The target was an acyl-CoA thioesterase from Algimonas, or possibly one domain of it.

Target sequence: MKFLSRRLVMPADLNSRGTLFGGRLLAWIDEEASVYAAVESGAELVATKYISEMDFQAPAMLGDVVEIGMEITNTTRVSITLRCSVRELRSKRDIVRIDRMVFVAIDDNGRPTRLPCGPGLSQSDSP

Starting minibinder sequence: MAELSTRELRERLARALASGSDEFEALRAASPAYAEFAEEFLLAFIRLRAERGLGELTSAKVKVKPNPDGSLRMRLEIEAS

The predicted pose of the binder on its target:
């Protein structure tokens, strides 16, 4: 699991109850995961297909520094599957875990395309 | 591009929650904060999927669970077509 992103929770990020807005957290996760998936797979562009199986352990609060960690769990010819862990930097308090995030490689028109593969054997033997 | 209105997004959310509506109402009663957060997260995800031309969520099920210290956590499970 690699934690490459850190976000300070600011007043503008809060919902009316004073905790991190759920849509803001999704946007941060999606941005980090999309970048991670593209960089690690060599794809120029990726798009989020699916997110499932999430455990929200605790809310993020004003002034928390949120770390977002990513790990590739599976790769196919057209898709990358990640898991995600979001925690507070100093305390290591778990905020959310996501067991399965699926991204697809896309072309300039937003259509699914194959992930890059080297000049050697194709990735047809990979899942 | 599929840009959905606020009303359309909320209708999709309501359909996604329908199969687990008793559990969602239990979540709302136990933690209005988690219920609000779940709706915020799910609406954003529904919008994201629509922008990608993907199908609707077929279900979104929530369950509130106690932590050992008495605080609450929430499990969210999503299915899509």

All structures were generated by a model, and their effects on binding were predicted rather than measured.

The first candidate introduced F45W and R52N into the third helix of the starting binder, which served as the initial template. F45 had rested against target L26, Y50 and I51, while R52 only grazed target D30, A47 and T48. Predicted affinity was much lower. W45 kept L26 and I51 but lost Y50, and N52 merely brushed T48. The indole may have been too bulky, or the loss of a positive charge near D30 may have mattered.

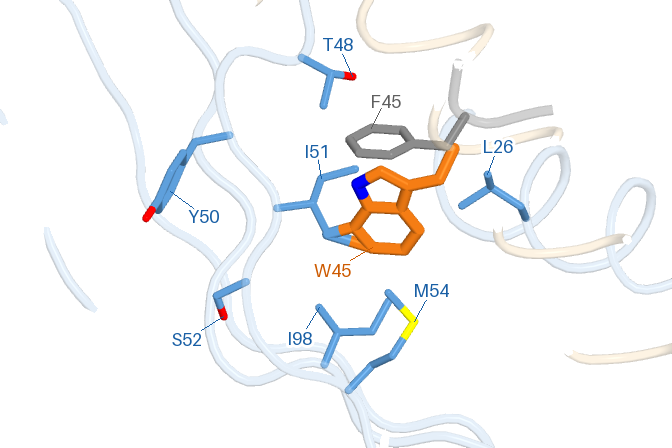
F45W near target L26, Y50 and I51, with the old side chain in gray, the new one in orange and target residues in blue. Dashes in these pictures mark polar contacts in a single prediction; the text counts only contacts that most of the models share.

The next candidate paired F45L, at the same helical position, with M74F in the binder's second strand. M74 had touched target F56 and formed a backbone hydrogen bond with it. The modelled interaction became much stronger, and this candidate became the template. L45 contacted only L26, while F74 preserved both interactions with F56. Elsewhere, binder A44 reached target G23, N67 bonded to the backbone of target Q57, and R73 formed a salt bridge with target D55. A smaller side chain at 45 may have let the helix settle, and an aromatic ring may have suited F56, but their contributions could not be separated.

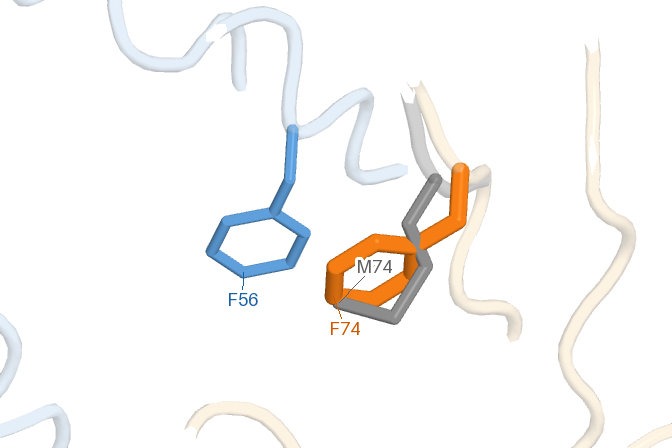
M74F beside target F56.

F41L and L76F exchanged side chains between the binder's helix and strand. F41 had covered target G22, L26, M54 and F56, and L76 had touched the last two. The exchange was predicted to be very harmful. L41 retained the same partners, but F76 kept only its backbone bond to M54 and its contact with F56, from which binder F74 lost its packing. This hydrophobic patch appeared sensitive to where the bulk was placed.

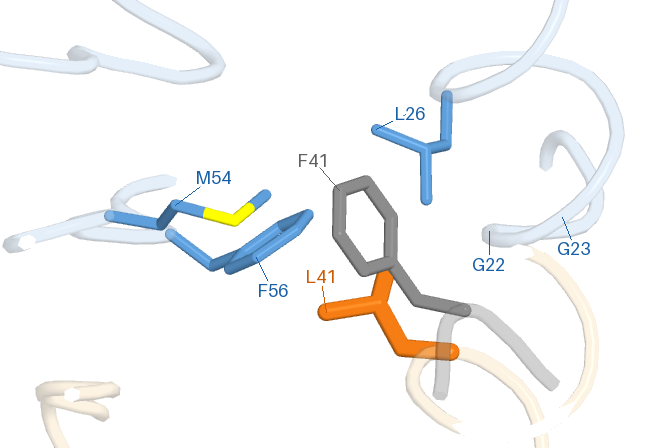
F41L among target G22, L26, M54 and F56.

E40T was combined with E77Q. Helical E40 had lain against target N15, F21 and G22, hydrogen bonding to N15 and the G22 backbone, while E77 in the strand sat near the like charge of target E53. The candidate ranked far lower. T40 kept F21 and the G22 bond but lost N15, and Q77 hardly met target S52 or E53. Threonine was probably too short to reach N15, and any relief of repulsion at 77 did not compensate.

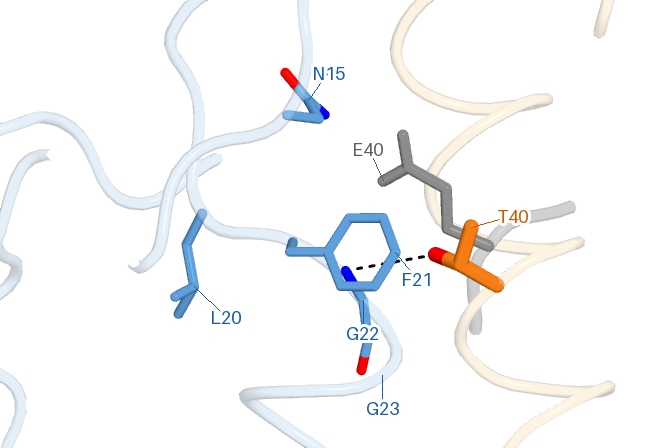
E40T near target N15, F21 and G22.

R75K and A80V both lay in the second strand. R75 had touched target E53 and formed a salt bridge with target D99, whereas A80 scarcely reached target Y50. Predicted affinity was higher, and both substitutions entered the template. K75 lay against target D55 and V80 against Y50, while binder E77 gained hydrogen bonds to target S52 and the E53 backbone. Valine, which favors strands, may have supplied packing that alanine could not, though the rearrangement around K75 could also have contributed.

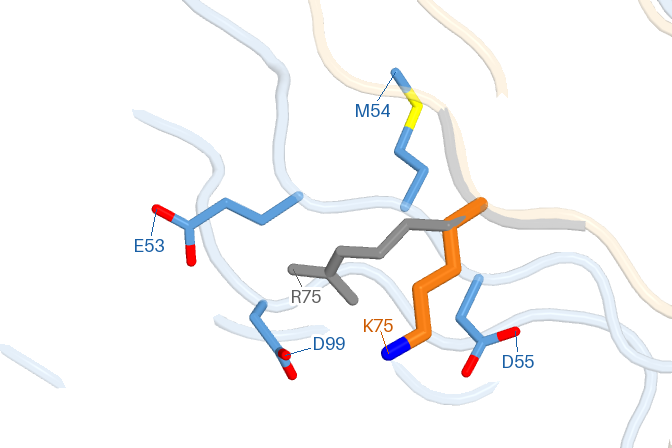
R75K with target E53, D55 and D99.

Y34N and L45I altered the helix, where Y34 had contacted target P59 and L45, in the current template, touched target L26 and I51. The modelled interaction weakened. N34 found no stable partner, and I45 traded I51 for M54. Although binder F41 gained target L25 and I29, A44 lost G23. Removing the ring from P59, or placing a β-branched residue in the helix, could account for the decline.

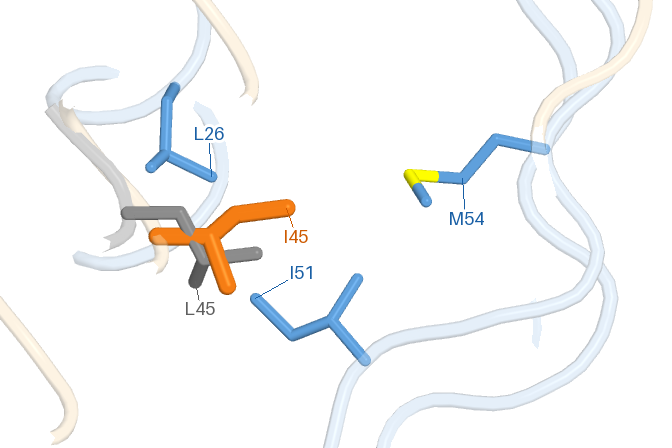
L45I near target L26, I51 and M54.

F41M and V80L followed, replacing the binder's ring over target G22, L26, M54 and F56 and its valine against Y50. This candidate ranked much lower. M41 no longer reached M54, L80 moved from Y50 to target T48, and binder F37 lost target L25. A flexible methionine, like the earlier leucine, may have filled the patch less well than a flat ring.

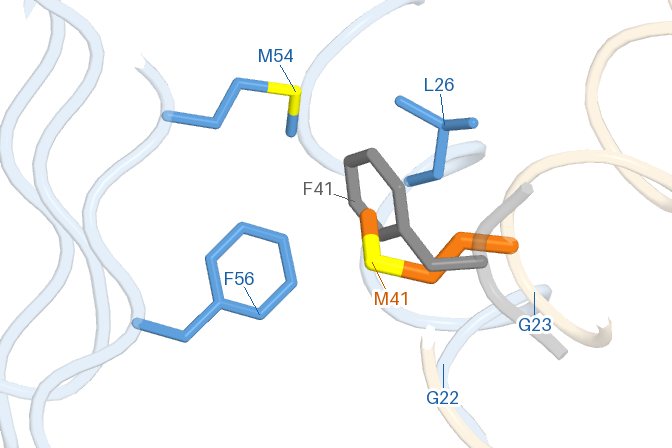
F41M among target G22, L26, M54 and F56.

A44S was joined by L45F, a return to the starting residue. Binder A44 had nestled against target G23 and L26, and L45 against L26 and I51. The pair was predicted to be harmful. S44 retained only G23, F45 kept leucine's partners, and binder E77 lost its hydrogen bonds to the target. A hydroxyl was plausibly ill suited to this close, nonpolar contact, while the larger ring brought no new partner.

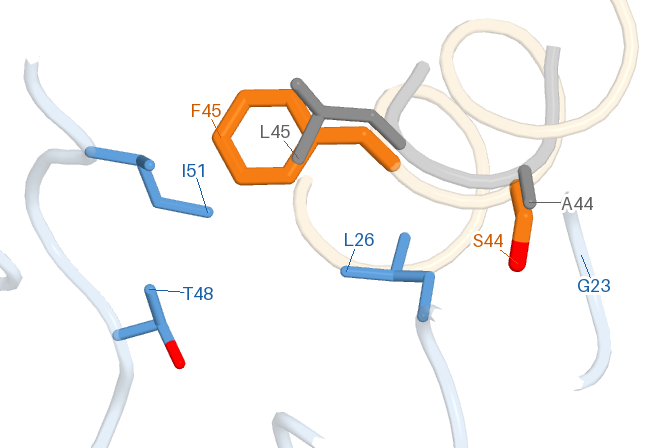
A44S and L45F with target G23, L26 and I51.

E36D and R49I changed polar residues of the helix. E36 had formed a hydrogen bond with target S16 and a salt bridge with target R17, and R49 had bonded to the backbone of target K49. Predicted affinity fell. D36 kept the salt bridge but lost S16, and I49 made no lasting contact. Aspartate's shorter reach and isoleucine's lack of a side-chain donor probably outweighed new bonds from binder Y34 to the backbone of target F56 and A58.

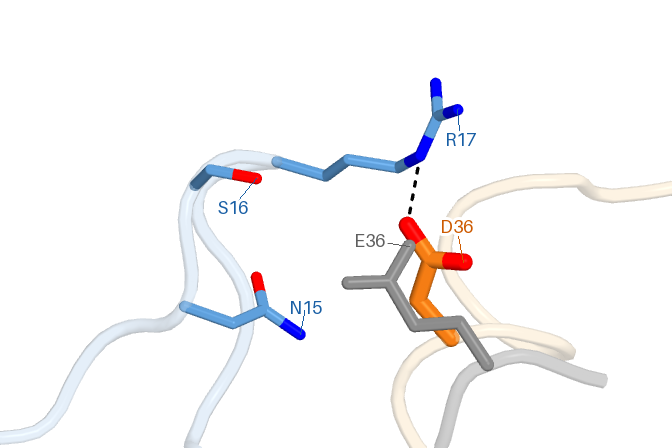
E36D beside target S16 and R17.

A44S, at the contact with target G23 and L26, was then paired with I78L. Binder I78 had lain along target Y50, I51 and S52, with backbone hydrogen bonds to Y50 and S52. The modelled interaction became far weaker. S44 only skimmed its partners, L78 contacted M54 instead and lost those bonds, and binder V80 left Y50. Isoleucine's β-branching may have helped hold this end of the strand against the target.

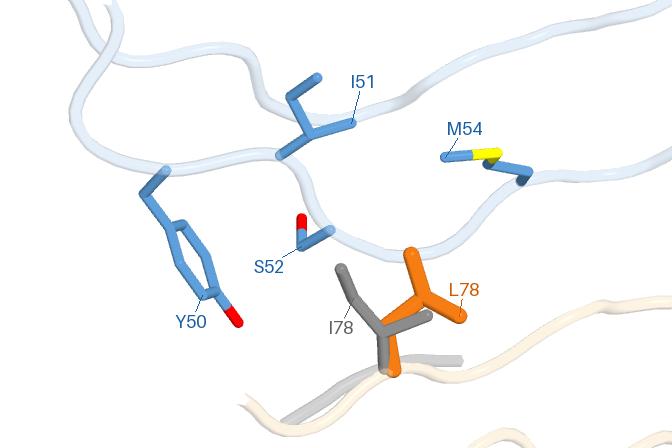
I78L near target Y50, I51, S52 and M54.

R73K and I78A affected opposite ends of that strand. R73 had formed a salt bridge with target D55 and touched Q57, while I78 adjoined target Y50 to S52. The candidate ranked far below the template. K73 kept Q57 but not the salt bridge, and A78 retained no packing, making a backbone bond to I51 instead. Lysine may have lacked the reach for D55, and alanine the bulk to seat the strand.

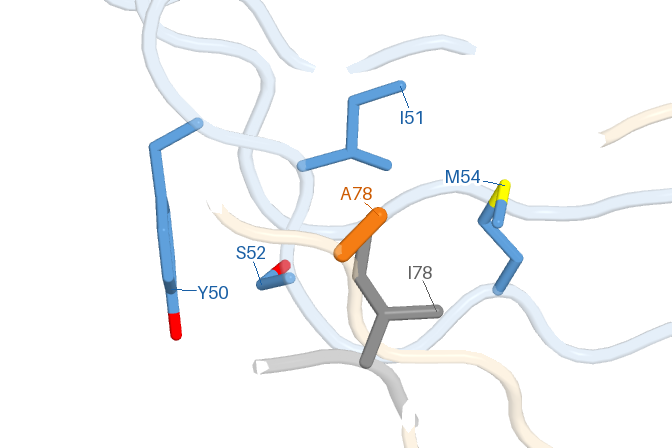
I78A near target Y50, I51 and S52.

A33F and R52M were both helical substitutions. A33 had made only glancing contact with target R17, whereas R52 now held a salt bridge to target D30 and a hydrogen bond to T48. They were predicted to be strongly harmful. F33 lay against R17 and M52 against target A47, but both polar interactions of R52 disappeared, as did the bond from binder E36 to S16. The added nonpolar contact apparently could not replace them.

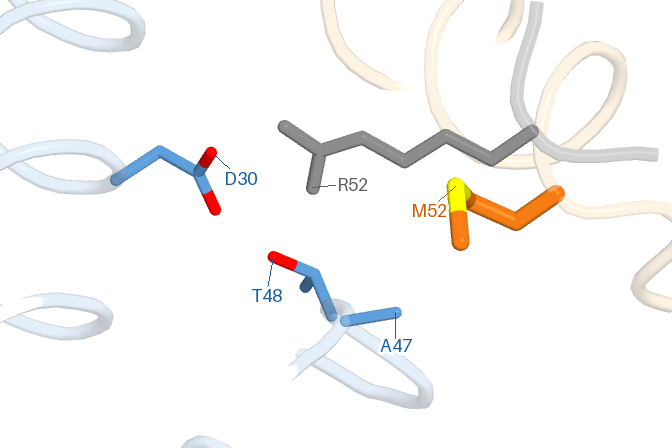
R52M with target D30, A47 and T48.

L45F and I78L were next tried together, replacing the binder residues against target L26 and I51 and along Y50 to S52. Predicted affinity was lower. F45 kept the same partners, while L78 again shifted to M54 and gave up the backbone bonds. Binder R49 and R52 also lost their hydrogen bonds to the target. The repeated shift suggested that leucine fitted the strand edge poorly, although it was never tested alone.

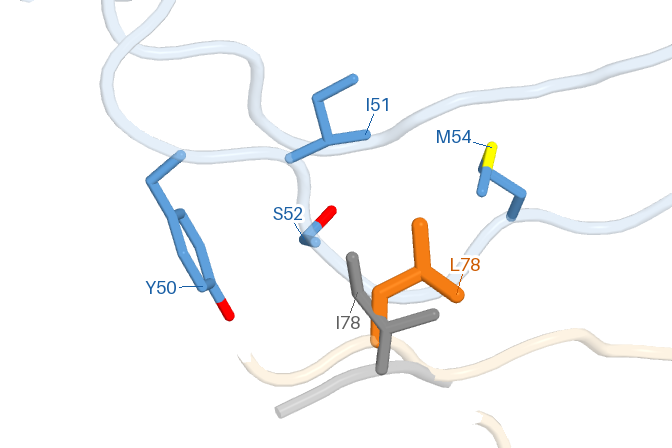
I78L alongside target Y50, I51, S52 and M54.

Another candidate combined L45F, against target L26 and I51, with R73Y, at the salt bridge to target D55. The modelled interaction weakened sharply. F45 added target T48, and Y73 touched D55 and Q57 without a charge to offer. Binder K75 took over the salt bridge, but Y34 lost target P59 and R52 its bond to T48. Arginine's charge and reach may have been hard to replace, or the ring at 45 may have displaced the helix.

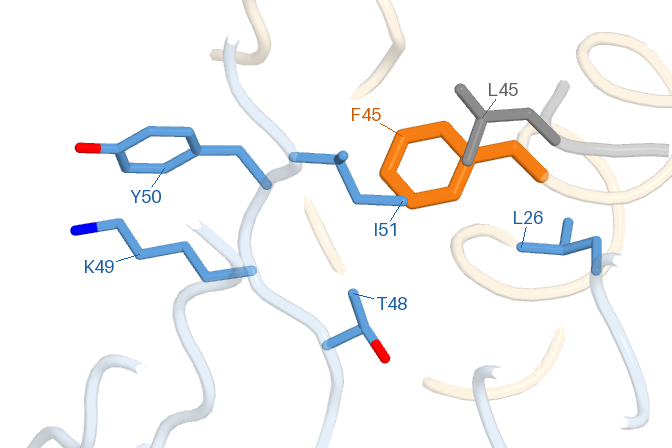
L45F near target L26, T48 and I51.

A33D and R52K revisited the binder positions that grazed target R17 and engaged target D30 and T48. This candidate ranked lower. D33 gained a salt bridge with R17, and K52 kept the one with D30 but lost the bond to T48. Binder E77 also lost its contacts with S52 and E53. Arginine's broad guanidinium group may have served D30 and T48 together in a way that lysine could not.

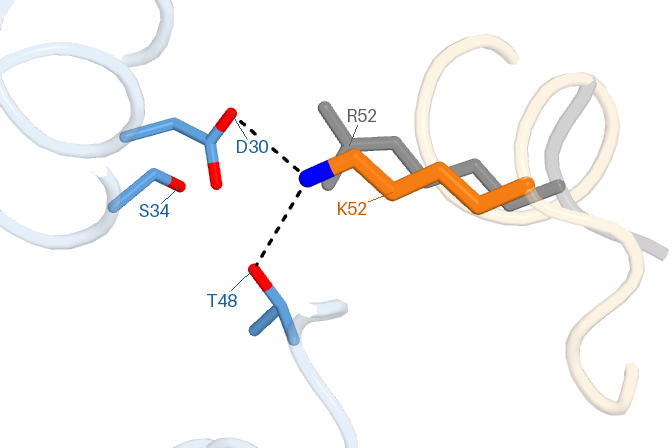
R52K with target D30 and T48.

R73Y and F74Y placed tyrosines where binder R73 had met target D55 and Q57 and F74 had met target F56. Predicted affinity dropped greatly. Y73 touched both partners while the salt bridge again passed to binder K75, and Y74 preserved the interactions of phenylalanine. The lost charge at 73 was a plausible cause, though the contacts could not reveal whether the hydroxyl at 74 also carried a cost.

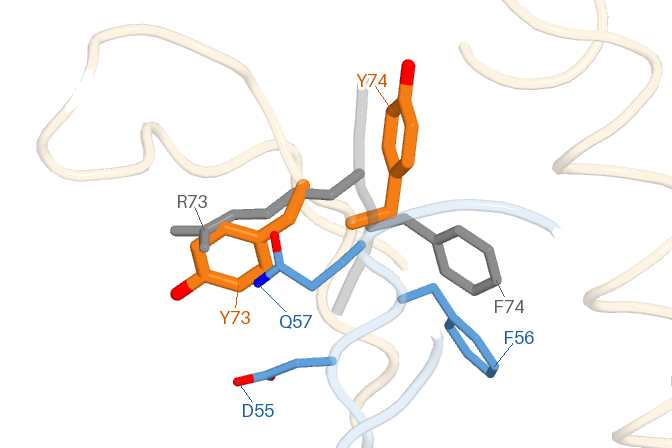
R73Y and F74Y along target D55, F56 and Q57.

F41V and R52H replaced the binder's ring over target G22, L26, M54 and F56 and its arginine at D30 and T48. The combination was predicted to be very harmful. V41 lost L26, H52 touched only target A47, and binder F37 parted from target F21 and L25. Valine probably left the hydrophobic patch underfilled, while histidine, shorter and mostly uncharged, could not sustain the salt bridge.

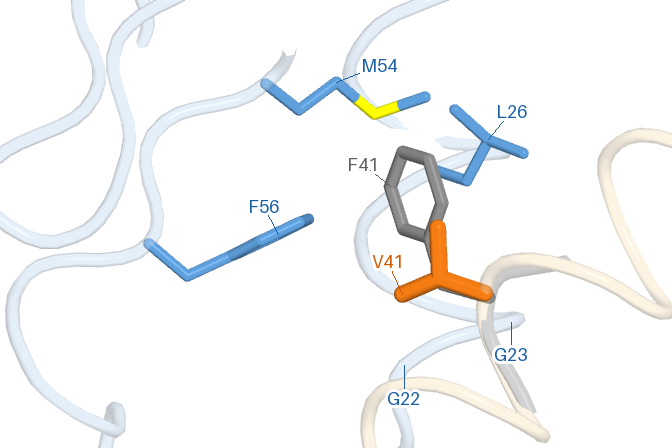
F41V among target G22, L26, M54 and F56.

R49N and R73K removed the binder arginines that had engaged the backbone of target K49 and the side chains of target D55 and Q57. The candidate ranked much lower. N49 had no persistent partner, K73 lost D55 and only brushed Q57, and binder N67 lost its bond to the Q57 backbone. Both replacements were probably too short to maintain the original interactions.

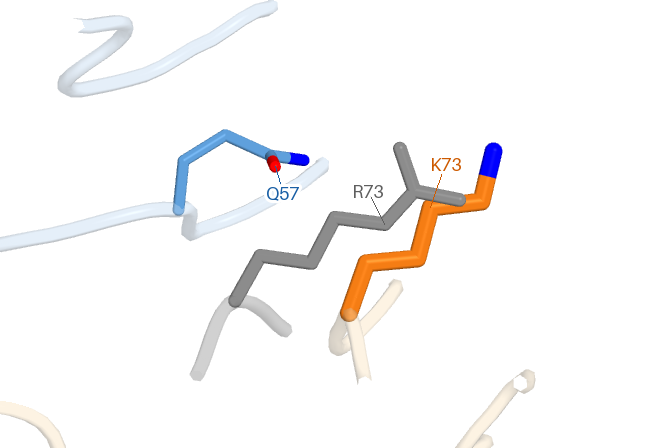
R73K near target Q57, with the old binder laid onto the new pose.

The best design overall was therefore the template carrying F45L, M74F, R75K and A80V. It ranked far higher than the starting binder, and its interface was predicted with confidence.

Final sequence: MAELSTRELRERLARALASGSDEFEALRAASPAYAEFAEEFLLALIRLRAERGLGELTSAKVKVKPNPDGSLRFKLEIEVS

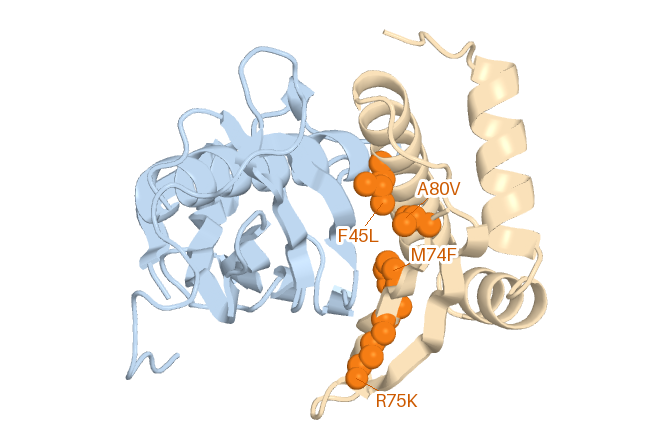
The final complex, with the target in pale blue, the binder in pale orange and side chains that differ from the start as orange spheres.

Because substitutions always came in pairs, preferences at individual positions remained inferences. The predictions favored a binder that laid a helix over the target's hydrophobic patch and paired a strand with its edge from Y50 to F56. On the helix, this meant phenylalanines at 37 and 41 against target G22 and F56, a small nonpolar residue at 44 against G23, leucine at 45 against L26, and tyrosine at 34 against P59. On the strand, it meant phenylalanine at 74 and leucine at 76 against target F56 and M54, and β-branched isoleucine at 78 and valine at 80 beside Y50.

Around this core, the predictions favored long, charged binder side chains: E36 for target S16 and R17, E40 for N15, R49 for the K49 backbone, R52 for D30 and T48, and R73 for D55. Position 75 accommodated lysine, and E77 could bond to target S52 and E53. The changes to avoid were shortening or neutralizing the glutamates and arginines, removing the ring at 41, adding bulk at 45 or 76, placing a hydroxyl at 44, and losing the β-branching at 78 or 80.